Biochemist: What stands out on this target, the minor tail protein of an unclassified Benedictvirus (possibly one domain of it), is an isoleucine on a strand, a greasy patch with acidic residues nearby. The binder is a nanobody. Both sequences are numbered sequentially from the first residue shown.
Target: MAIQFRTQEIYANDLEVGDSFLYRDQYICTIEGIEDRGDKSLLLRVVSTTFGGMDLRFDVILRNWDVATVVIAVEVK
Starting nanobody: QVQLVESGGGLVQAEGSLRLSCLVSGDTDNWILLGWYRQAPGKQREFVARIDGEGSTLYADSVRGRFTISKDNSKKTLYLQMGSLQPEDTAVYYCRLLAYGPYWGQGTQVTVSS

Predicted structure:
Amino acid sequence: MAIQFRTQEIYANDLEVGDSFLYRDQYICTIEGIEDRGDKSLLLRVVSTTFGGMDLRFDVILRNWDVATVVIAVEVK
Amino acid sequence: QVQLVESGGGLVQAEGSLRLSCLVSGDTDNWILLGWYRQAPGKQREFVARIDGEGSTLYADSVRGRFTISKDNSKKTLYLQMGSLQPEDTAVYYCRLLAYGPYWGQGTQVTVSS
């Protein structure tokens, strides 16, 4: 079974709750909350699920113009 | 160019149901990440639900169990089935597609009377 991701780069300022993005090229993080920090940056509250099925919740800070790699499709072969 | 057109909004009594539709038109066969958002008067836009290309769904806590997101790829249409509607669900509902950049519809008004 092979899993491939279709992705698209967008600016962080265009992210919405419900989007999933690649964090540090290793983790798929799904956004559960977005807070504008008032300094042209965003605090993203995210969840990433491990292979064992555990959810890891943490915060990611991106500047408005940072580029995020959003997962828009997962293909399973 | 991609366009999103919402329909199905209207006035409904509390505890009623509505089904919203979002027709995806234009030059794309990769509208895979689709979602619904809403904005009530005086409030910020909030997430309602999304469905990814695998068919996996995510719902806001406020609508879980009452709303169902689905899609029909052959009709290029995203749906939101809304049940057990309450006055607090009153808002303009927007569909969003993420494919070569985010696309938003113009919105459809849902008004729930008590």
């Amino acid at each position: 079974m092979a899993i491939q991701f279709r992705t698209q780069e967008i600016y962080a300022n265009d992210l919405e709750v419900g989007d999933s993005f690649l964090y540090r090229d290793q983790y798929i993080c799904t956004i559960e909350g977005i807070e504008d920090r008032g300094d042209k940056s965003l605090l993203l509250r995210v969840v990433s699920t491990t292979f064992g099925g555990m959810d890891l919740r943490f915060d990611v800070i991106l500047r408005n113009w940072d580029v995020a790699t959003v997962v828009i499709a997962v293909e399973v072969k | 160019q991609v366009q999103l057109v919402e329909s199905g909004g209207g006035l409904v009594q509390a505890e009623g149901s509505l089904r919203l539709s979002c027709l995806v038109s234009g030059d794309t066969d990769n509208w895979i990440l689709l979602g619904w958002y809403r904005q009530a008067p005086g409030k910020q836009r909030e997430f309602v639900a999304r469905i990814d290309g695998e068919g996996s769904t995510l719902y806001a806590d406020s609508v879980r169990g009452r709303f169902t997101i689905s899609k029909d790829n052959s009709k290029k249409t995203l749906y939101l089935q809304m049940g057990s509607l309450q006055p607090e669900d009153t808002a303009v509902y927007y569909c969003r597609l993420l494919a070569y950049g985010p696309y938003w519809g113009q919105g459809t008004q849902v008004t729930v009377s008590s």
The isoleucine is target Ile72. How does the starting design meet it?

Structural biologist: With binder Ile32, Leu33 and Leu98, all apolar. Leu98, in CDR3, also reaches target Ile10 and Val70. Beside them, binder Arg45 forms a salt bridge with target Glu16, and binder Arg96 forms one with target Asp19. Every structure and every outcome we discuss is a computer prediction; nothing here has been measured.

Biochemist: Start in CDR3 with A99Q + P102R. Binder Ala99 makes a backbone hydrogen bond to target Gln8, and binder Pro102 rests against target Asp14. What happens?

Structural biologist: A large predicted loss, so the starting design remains the reference. The model finds no pose it can trust, so there are no new contacts to read. Arginine's positive charge should suit Asp14, so charge doesn't explain the result, and the two swaps can't be separated.

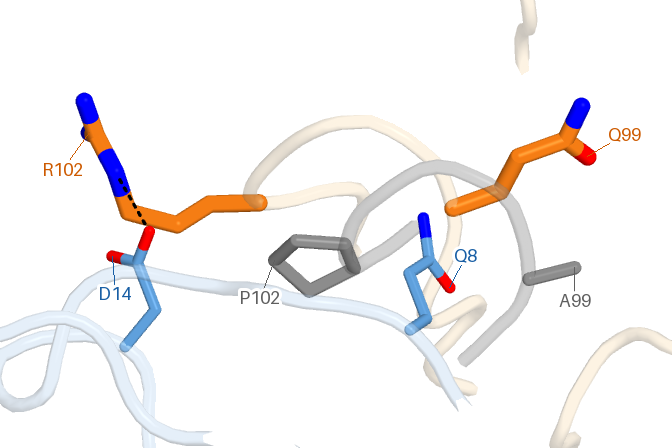
Close-up of A99Q + P102R near target Gln8 and Asp14, with the old side chains gray, the new ones orange and the target's residues blue. These views use one predicted model apiece and draw its polar contacts as dashes; some don't hold up in repeat predictions, and the text doesn't count them.

Biochemist: Now R50A + Y100F. The side chain of binder Arg50, in CDR2, hydrogen-bonds to the backbone of target Gly18, while binder Tyr100 bonds to target Gln8 through its own backbone.

Structural biologist: Predicted affinity is far lower, and the reference stands. Again no dependable pose emerges. Alanine can't replace arginine's side-chain hydrogen bond, which may contribute, but the pair doesn't show which swap does the damage.

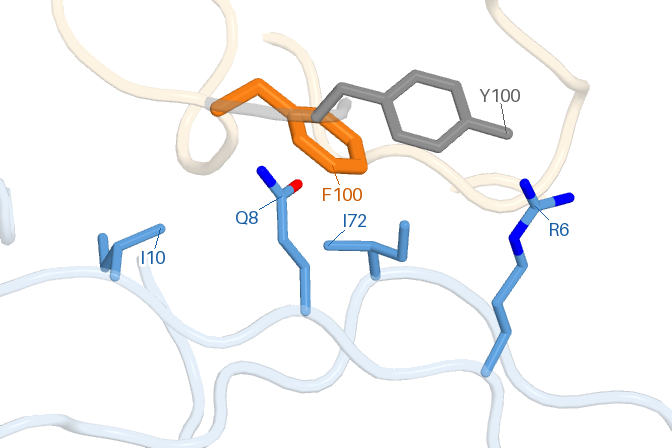
Close-up of Y100F, the variant laid onto the earlier design's pose, with target Arg6, Gln8, Ile10 and Ile72.

Biochemist: Next, G53I + L98W. Binder Gly53, in CDR2, only grazes target Ile72; binder Leu98 sits on target Ile10, Val70 and Ile72.

Structural biologist: This mutant scores far below the reference, which is kept. The placement is too uncertain to interpret. Both swaps add bulk, so crowding is a possible cause, though neither can be blamed alone.

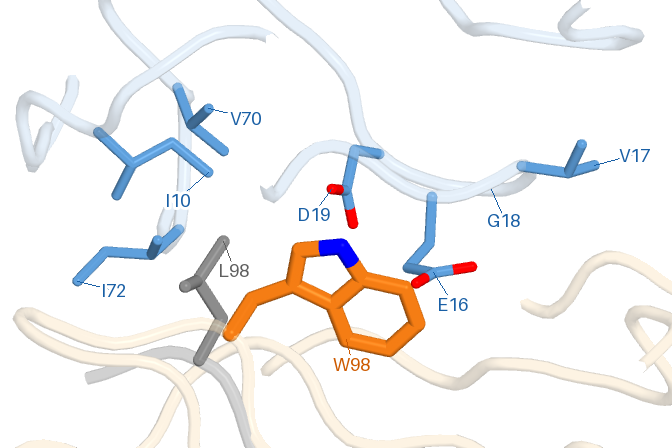
Close-up of L98W, the variant laid onto the earlier design's pose, with target residues including Ile10, Val70 and Ile72.

Biochemist: What about L58K + P102E? Binder Leu58, in CDR2, has only slight contact with target Gly18 and Thr30. Pro102 is back against target Asp14.

Structural biologist: Predicted binding is much reduced, and the reference doesn't change. The model can't settle on an interface. Glutamate would bring negative charge towards Asp14 and Glu16, which may hurt, but the pair containing arginine at 102 also fails, so charge can't be the whole story.

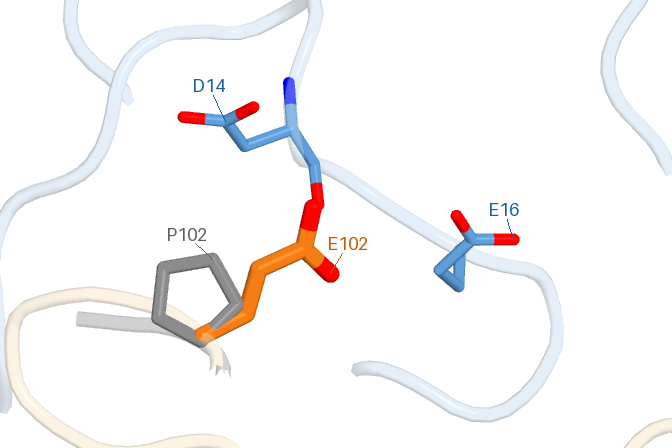
Close-up of P102E, the variant laid onto the earlier design's pose, with target Asp14 and Glu16.

Biochemist: Then a single swap, L98A, at the side chain that covers target Ile10, Val70 and Ile72.

Structural biologist: A large predicted loss; the reference is retained. No reliable pose comes back, but this time only one swap is involved. The likely reason is that alanine is too small to fill the apolar contact leucine makes.

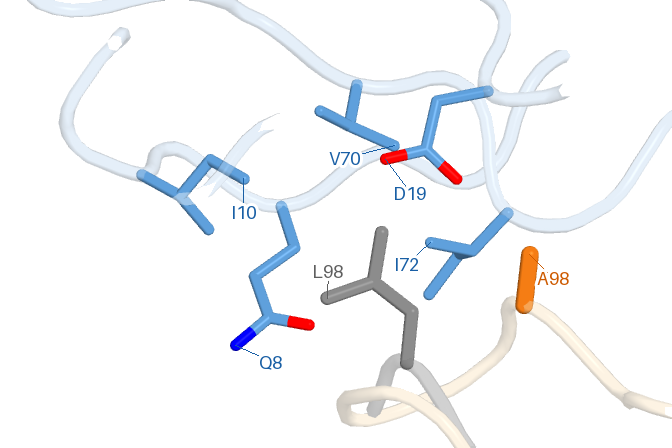
Close-up of L98A, with target Gln8, Ile10, Asp19, Val70 and Ile72.

Biochemist: And Y100D? Tyr100's listed contact is that backbone hydrogen bond to target Gln8.

Structural biologist: Predicted binding is essentially unchanged, so the swap isn't carried forward. Asp100 now has only a glancing contact with Gln8, and the neighboring backbone bond from Ala99 disappears too. Apparently the tyrosine side chain contributes little here.

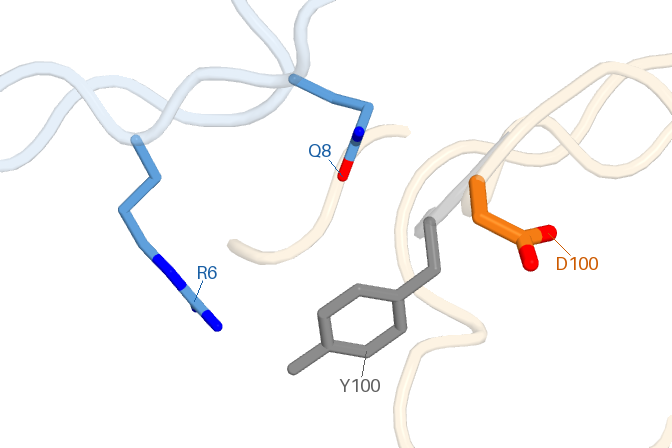
Close-up of Y100D, with target Arg6 and Gln8.

Biochemist: Try L33Q + L98I on the starting design. Binder Leu33, in CDR1, lies on target Ile72, and Leu98 covers target Ile10, Val70 and Ile72.

Structural biologist: Predicted binding is improved, and this mutant becomes the reference. Gln33 still lies on Ile72. Ile98 touches Gln8, Ile10 and Ile72, and Leu58 now rests on Gly18, while the backbone bonds from Ala99 and Tyr100 to Gln8 are lost. Isoleucine keeps position 98 apolar and about as large as before, which may be why it is accepted; the gain belongs to the pair.

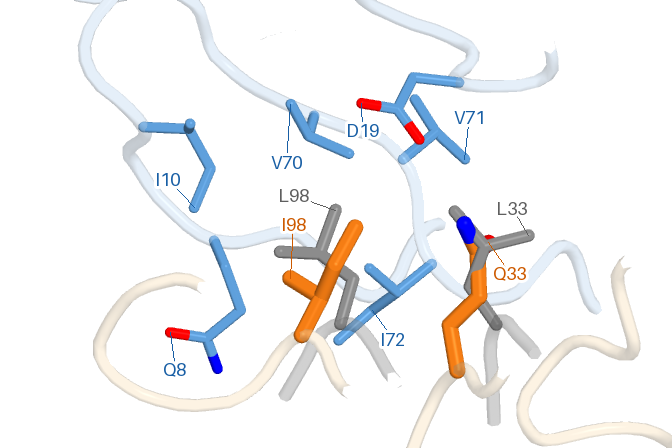
Close-up of L33Q + L98I, with target Gln8, Ile10, Asp19, Val70, Val71 and Ile72.

Biochemist: On that new reference, Y100N. Tyr100 now makes only marginal contact with target Gln8.

Structural biologist: This one scores above the reference and replaces it. Asn100 touches Gln8 no more than tyrosine did. Elsewhere, Arg50 gains a hydrogen bond to target Ser20. The local contacts don't explain the gain.

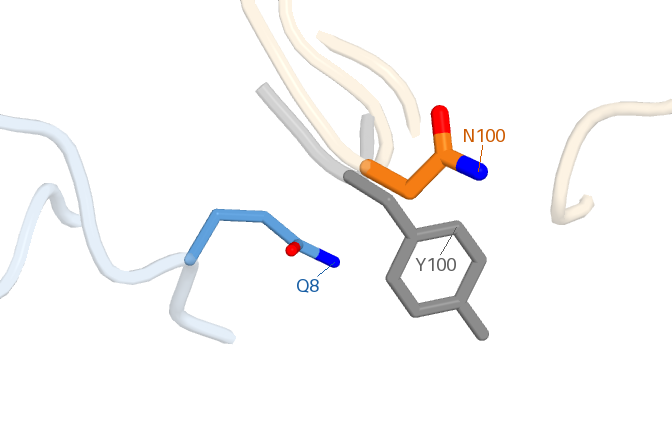
Close-up of Y100N, with target Gln8.

Biochemist: Keeping Asn100, consider D52M in CDR2. Binder Asp52 lies against target Ala73.

Structural biologist: Another predicted gain, and D52M is carried forward. Met52 covers both Ile72 and Ala73. Gln33 gains a hydrogen bond to target Asp19, Arg50 rests on Gly18, and Glu54 now sits on Ala73, no longer close to the like charge of target Glu75. A plausible reason is that a long apolar side chain suits these apolar neighbors better than a charged one.

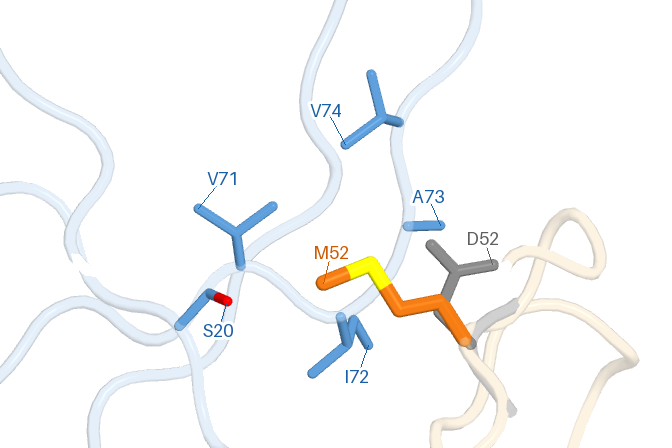
Close-up of D52M, with target Ser20, Val71, Ile72, Ala73 and Val74.

Biochemist: With Met52 in place, E54L + L58H. Binder Glu54 lies along target Ala73 and Val74, and its side chain hydrogen-bonds to the backbone of Val74. Leu58 rests on target Gly18.

Structural biologist: Predicted affinity drops sharply, and the reference stays put. The model gives no trustworthy pose. Leucine can't make glutamate's side-chain hydrogen bond, a possible factor, but the histidine swap may matter just as much.

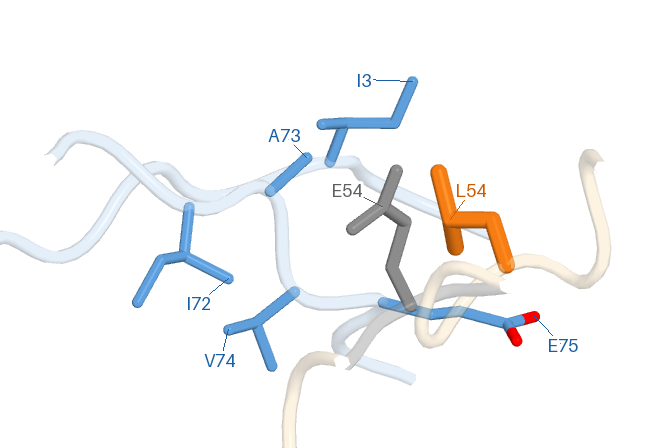
Close-up of E54L, with target Ile3, Ile72, Ala73, Val74 and Glu75.

Biochemist: Now W31F in CDR1. Binder Trp31 lies across target Arg6, Ala73 and Glu75.

Structural biologist: No real change is predicted, so the reference keeps its tryptophan. Phe31 holds no steady contact with the target, and Gln33 loses its bond to Asp19. Ile32, however, moves onto Arg6 and Ile72, which may compensate.

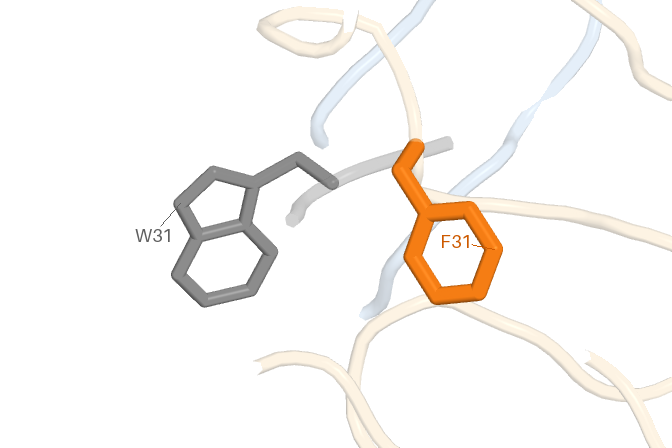
Close-up of W31F, the old binder laid onto the new pose, with no target residue close enough to be drawn.

Biochemist: Back to CDR3 for A99T. In the reference, Ala99 makes its backbone hydrogen bond to target Gln8.

Structural biologist: The mutant scores level with the reference, which is kept. Thr99 makes the same bond. Since the backbone provides it, a modest change of side chain needn't disturb it.

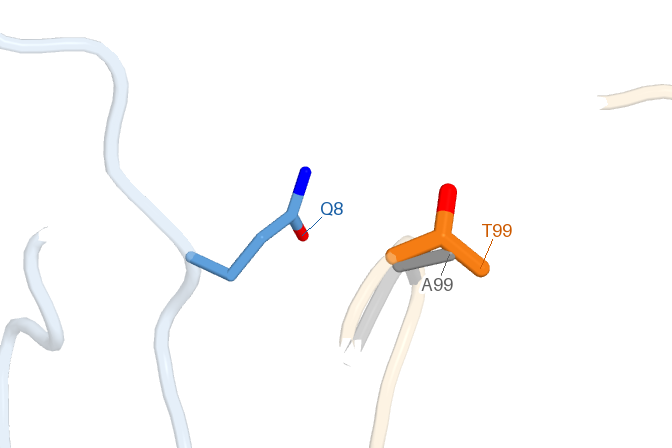
Close-up of A99T, with target Gln8.

Biochemist: G53I can now be tried alone. In the current reference, Gly53 shares a backbone-to-backbone hydrogen bond with target Ile72.

Structural biologist: It is expected to reduce affinity severely, so glycine stays. Ile53 does lie on Ile72, but the backbone bond is gone, and Trp31 and Met52 both come off Ala73. The added side chain probably prevents the close backbone approach glycine allows.

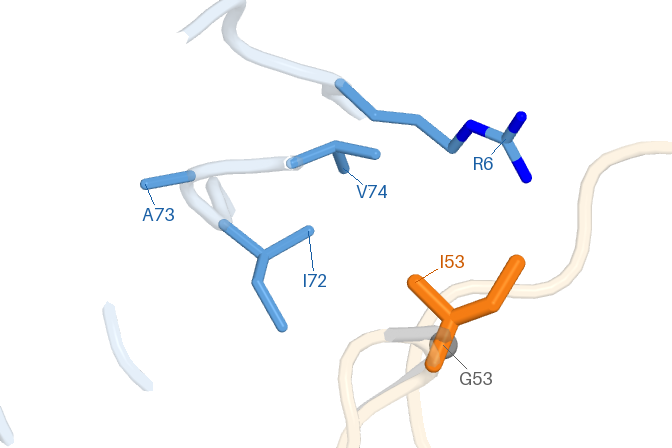
Close-up of G53I, with target Arg6, Ile72, Ala73 and Val74.

Biochemist: And G53H, at that same glycine and its backbone bond to target Ile72?

Structural biologist: Again a large predicted loss, with no change of reference. His53 touches Arg6 and Ile72, and CDR1 picks up backbone bonds to Gln8 and Arg6. Yet the Gly53 bond is lost, Trp31 leaves Arg6 and Ala73, and Gln33 leaves Ile72. As with isoleucine, extra bulk is the likely problem.

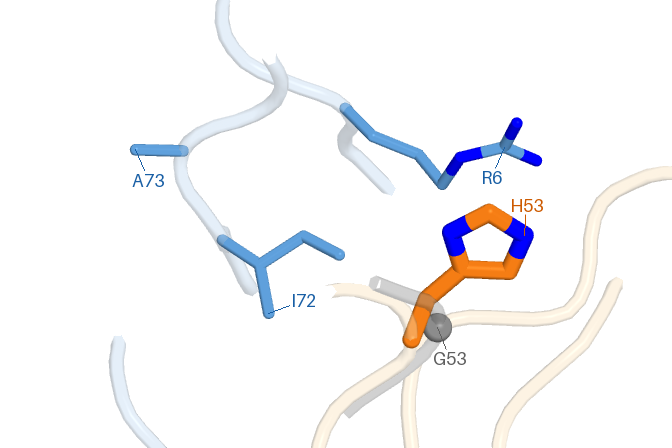
Close-up of G53H, with target Arg6, Ile72 and Ala73.

Biochemist: Then I32Y in CDR1, where Ile32 has only slight contact with target Ile72.

Structural biologist: Predicted affinity holds steady, and isoleucine remains in the reference. Tyr32 has the same slight contact, which fits a side chain that carries little of the interface.

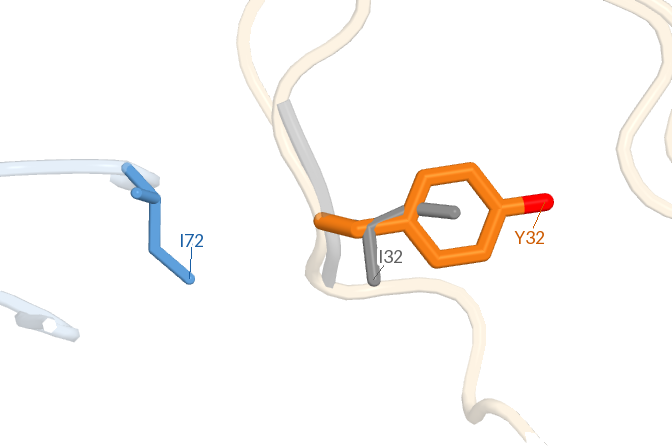
Close-up of I32Y, with target Ile72.

Biochemist: What of I32F, starting from that same slight contact with target Ile72?

Structural biologist: Predicted binding is unchanged here too, and the reference stays as it is. Phe32 meets Ile72 just as lightly, so aromaticity at this position seems to add nothing.

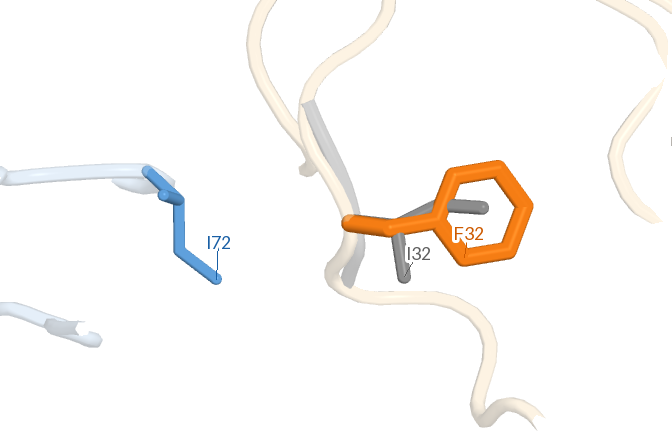
Close-up of I32F, with target Ile72.

Biochemist: So which design is the overall best?

Structural biologist: The one carrying L33Q, L98I, Y100N and D52M, with a large predicted gain over the starting design.
Best design: QVQLVESGGGLVQAEGSLRLSCLVSGDTDNWIQLGWYRQAPGKQREFVARIMGEGSTLYADSVRGRFTISKDNSKKTLYLQMGSLQPEDTAVYYCRLIANGPYWGQGTQVTVSS

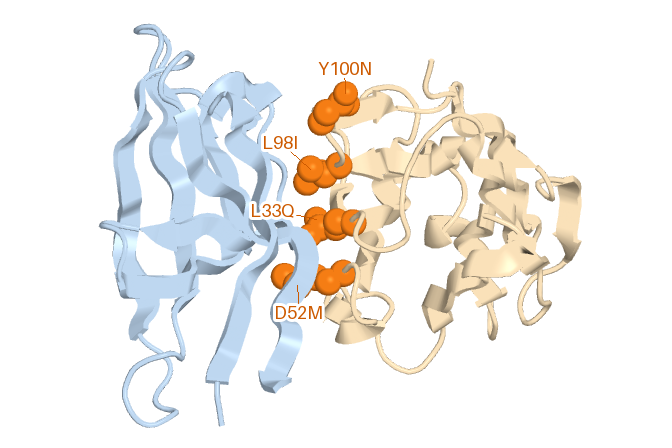
The whole final complex, target pale blue and binder pale orange, with the side chains that differ from the start as orange spheres.

Biochemist: What does this target want from a binder?

Structural biologist: Around target Ile10 and Ile72, the predictions favor a mid-sized aliphatic side chain at position 98. Alanine alone loses heavily; tryptophan fails too, but only alongside G53I. Position 52 favors long, apolar methionine over aspartate, and position 53 should stay glycine, since both bulkier replacements lose badly on their own.

Biochemist: And the polar positions?

Structural biologist: Arg45 and Arg96 answer the acidic Glu16, Asp14 and Asp19, so keeping them is sensible, though neither is tested. Gln33 can bond to Asp19, but its benefit is seen only together with L98I. Arg50, Glu54, Leu58 and Pro102 all make contacts worth preserving, yet each is changed only in losing pairs, so their individual weight is unknown. At 100, asparagine is favored over tyrosine, for reasons the contacts leave open.

Biochemist: Where is there freedom?

Structural biologist: Position 32 accepts isoleucine, tyrosine or phenylalanine, 31 accepts phenylalanine, and 99 accepts threonine, all without predicted benefit. What to avoid is bulk at 53, a side chain at 98 too small to cover the apolar patch, and several swaps at once among the contact residues, where a loss is hard to trace.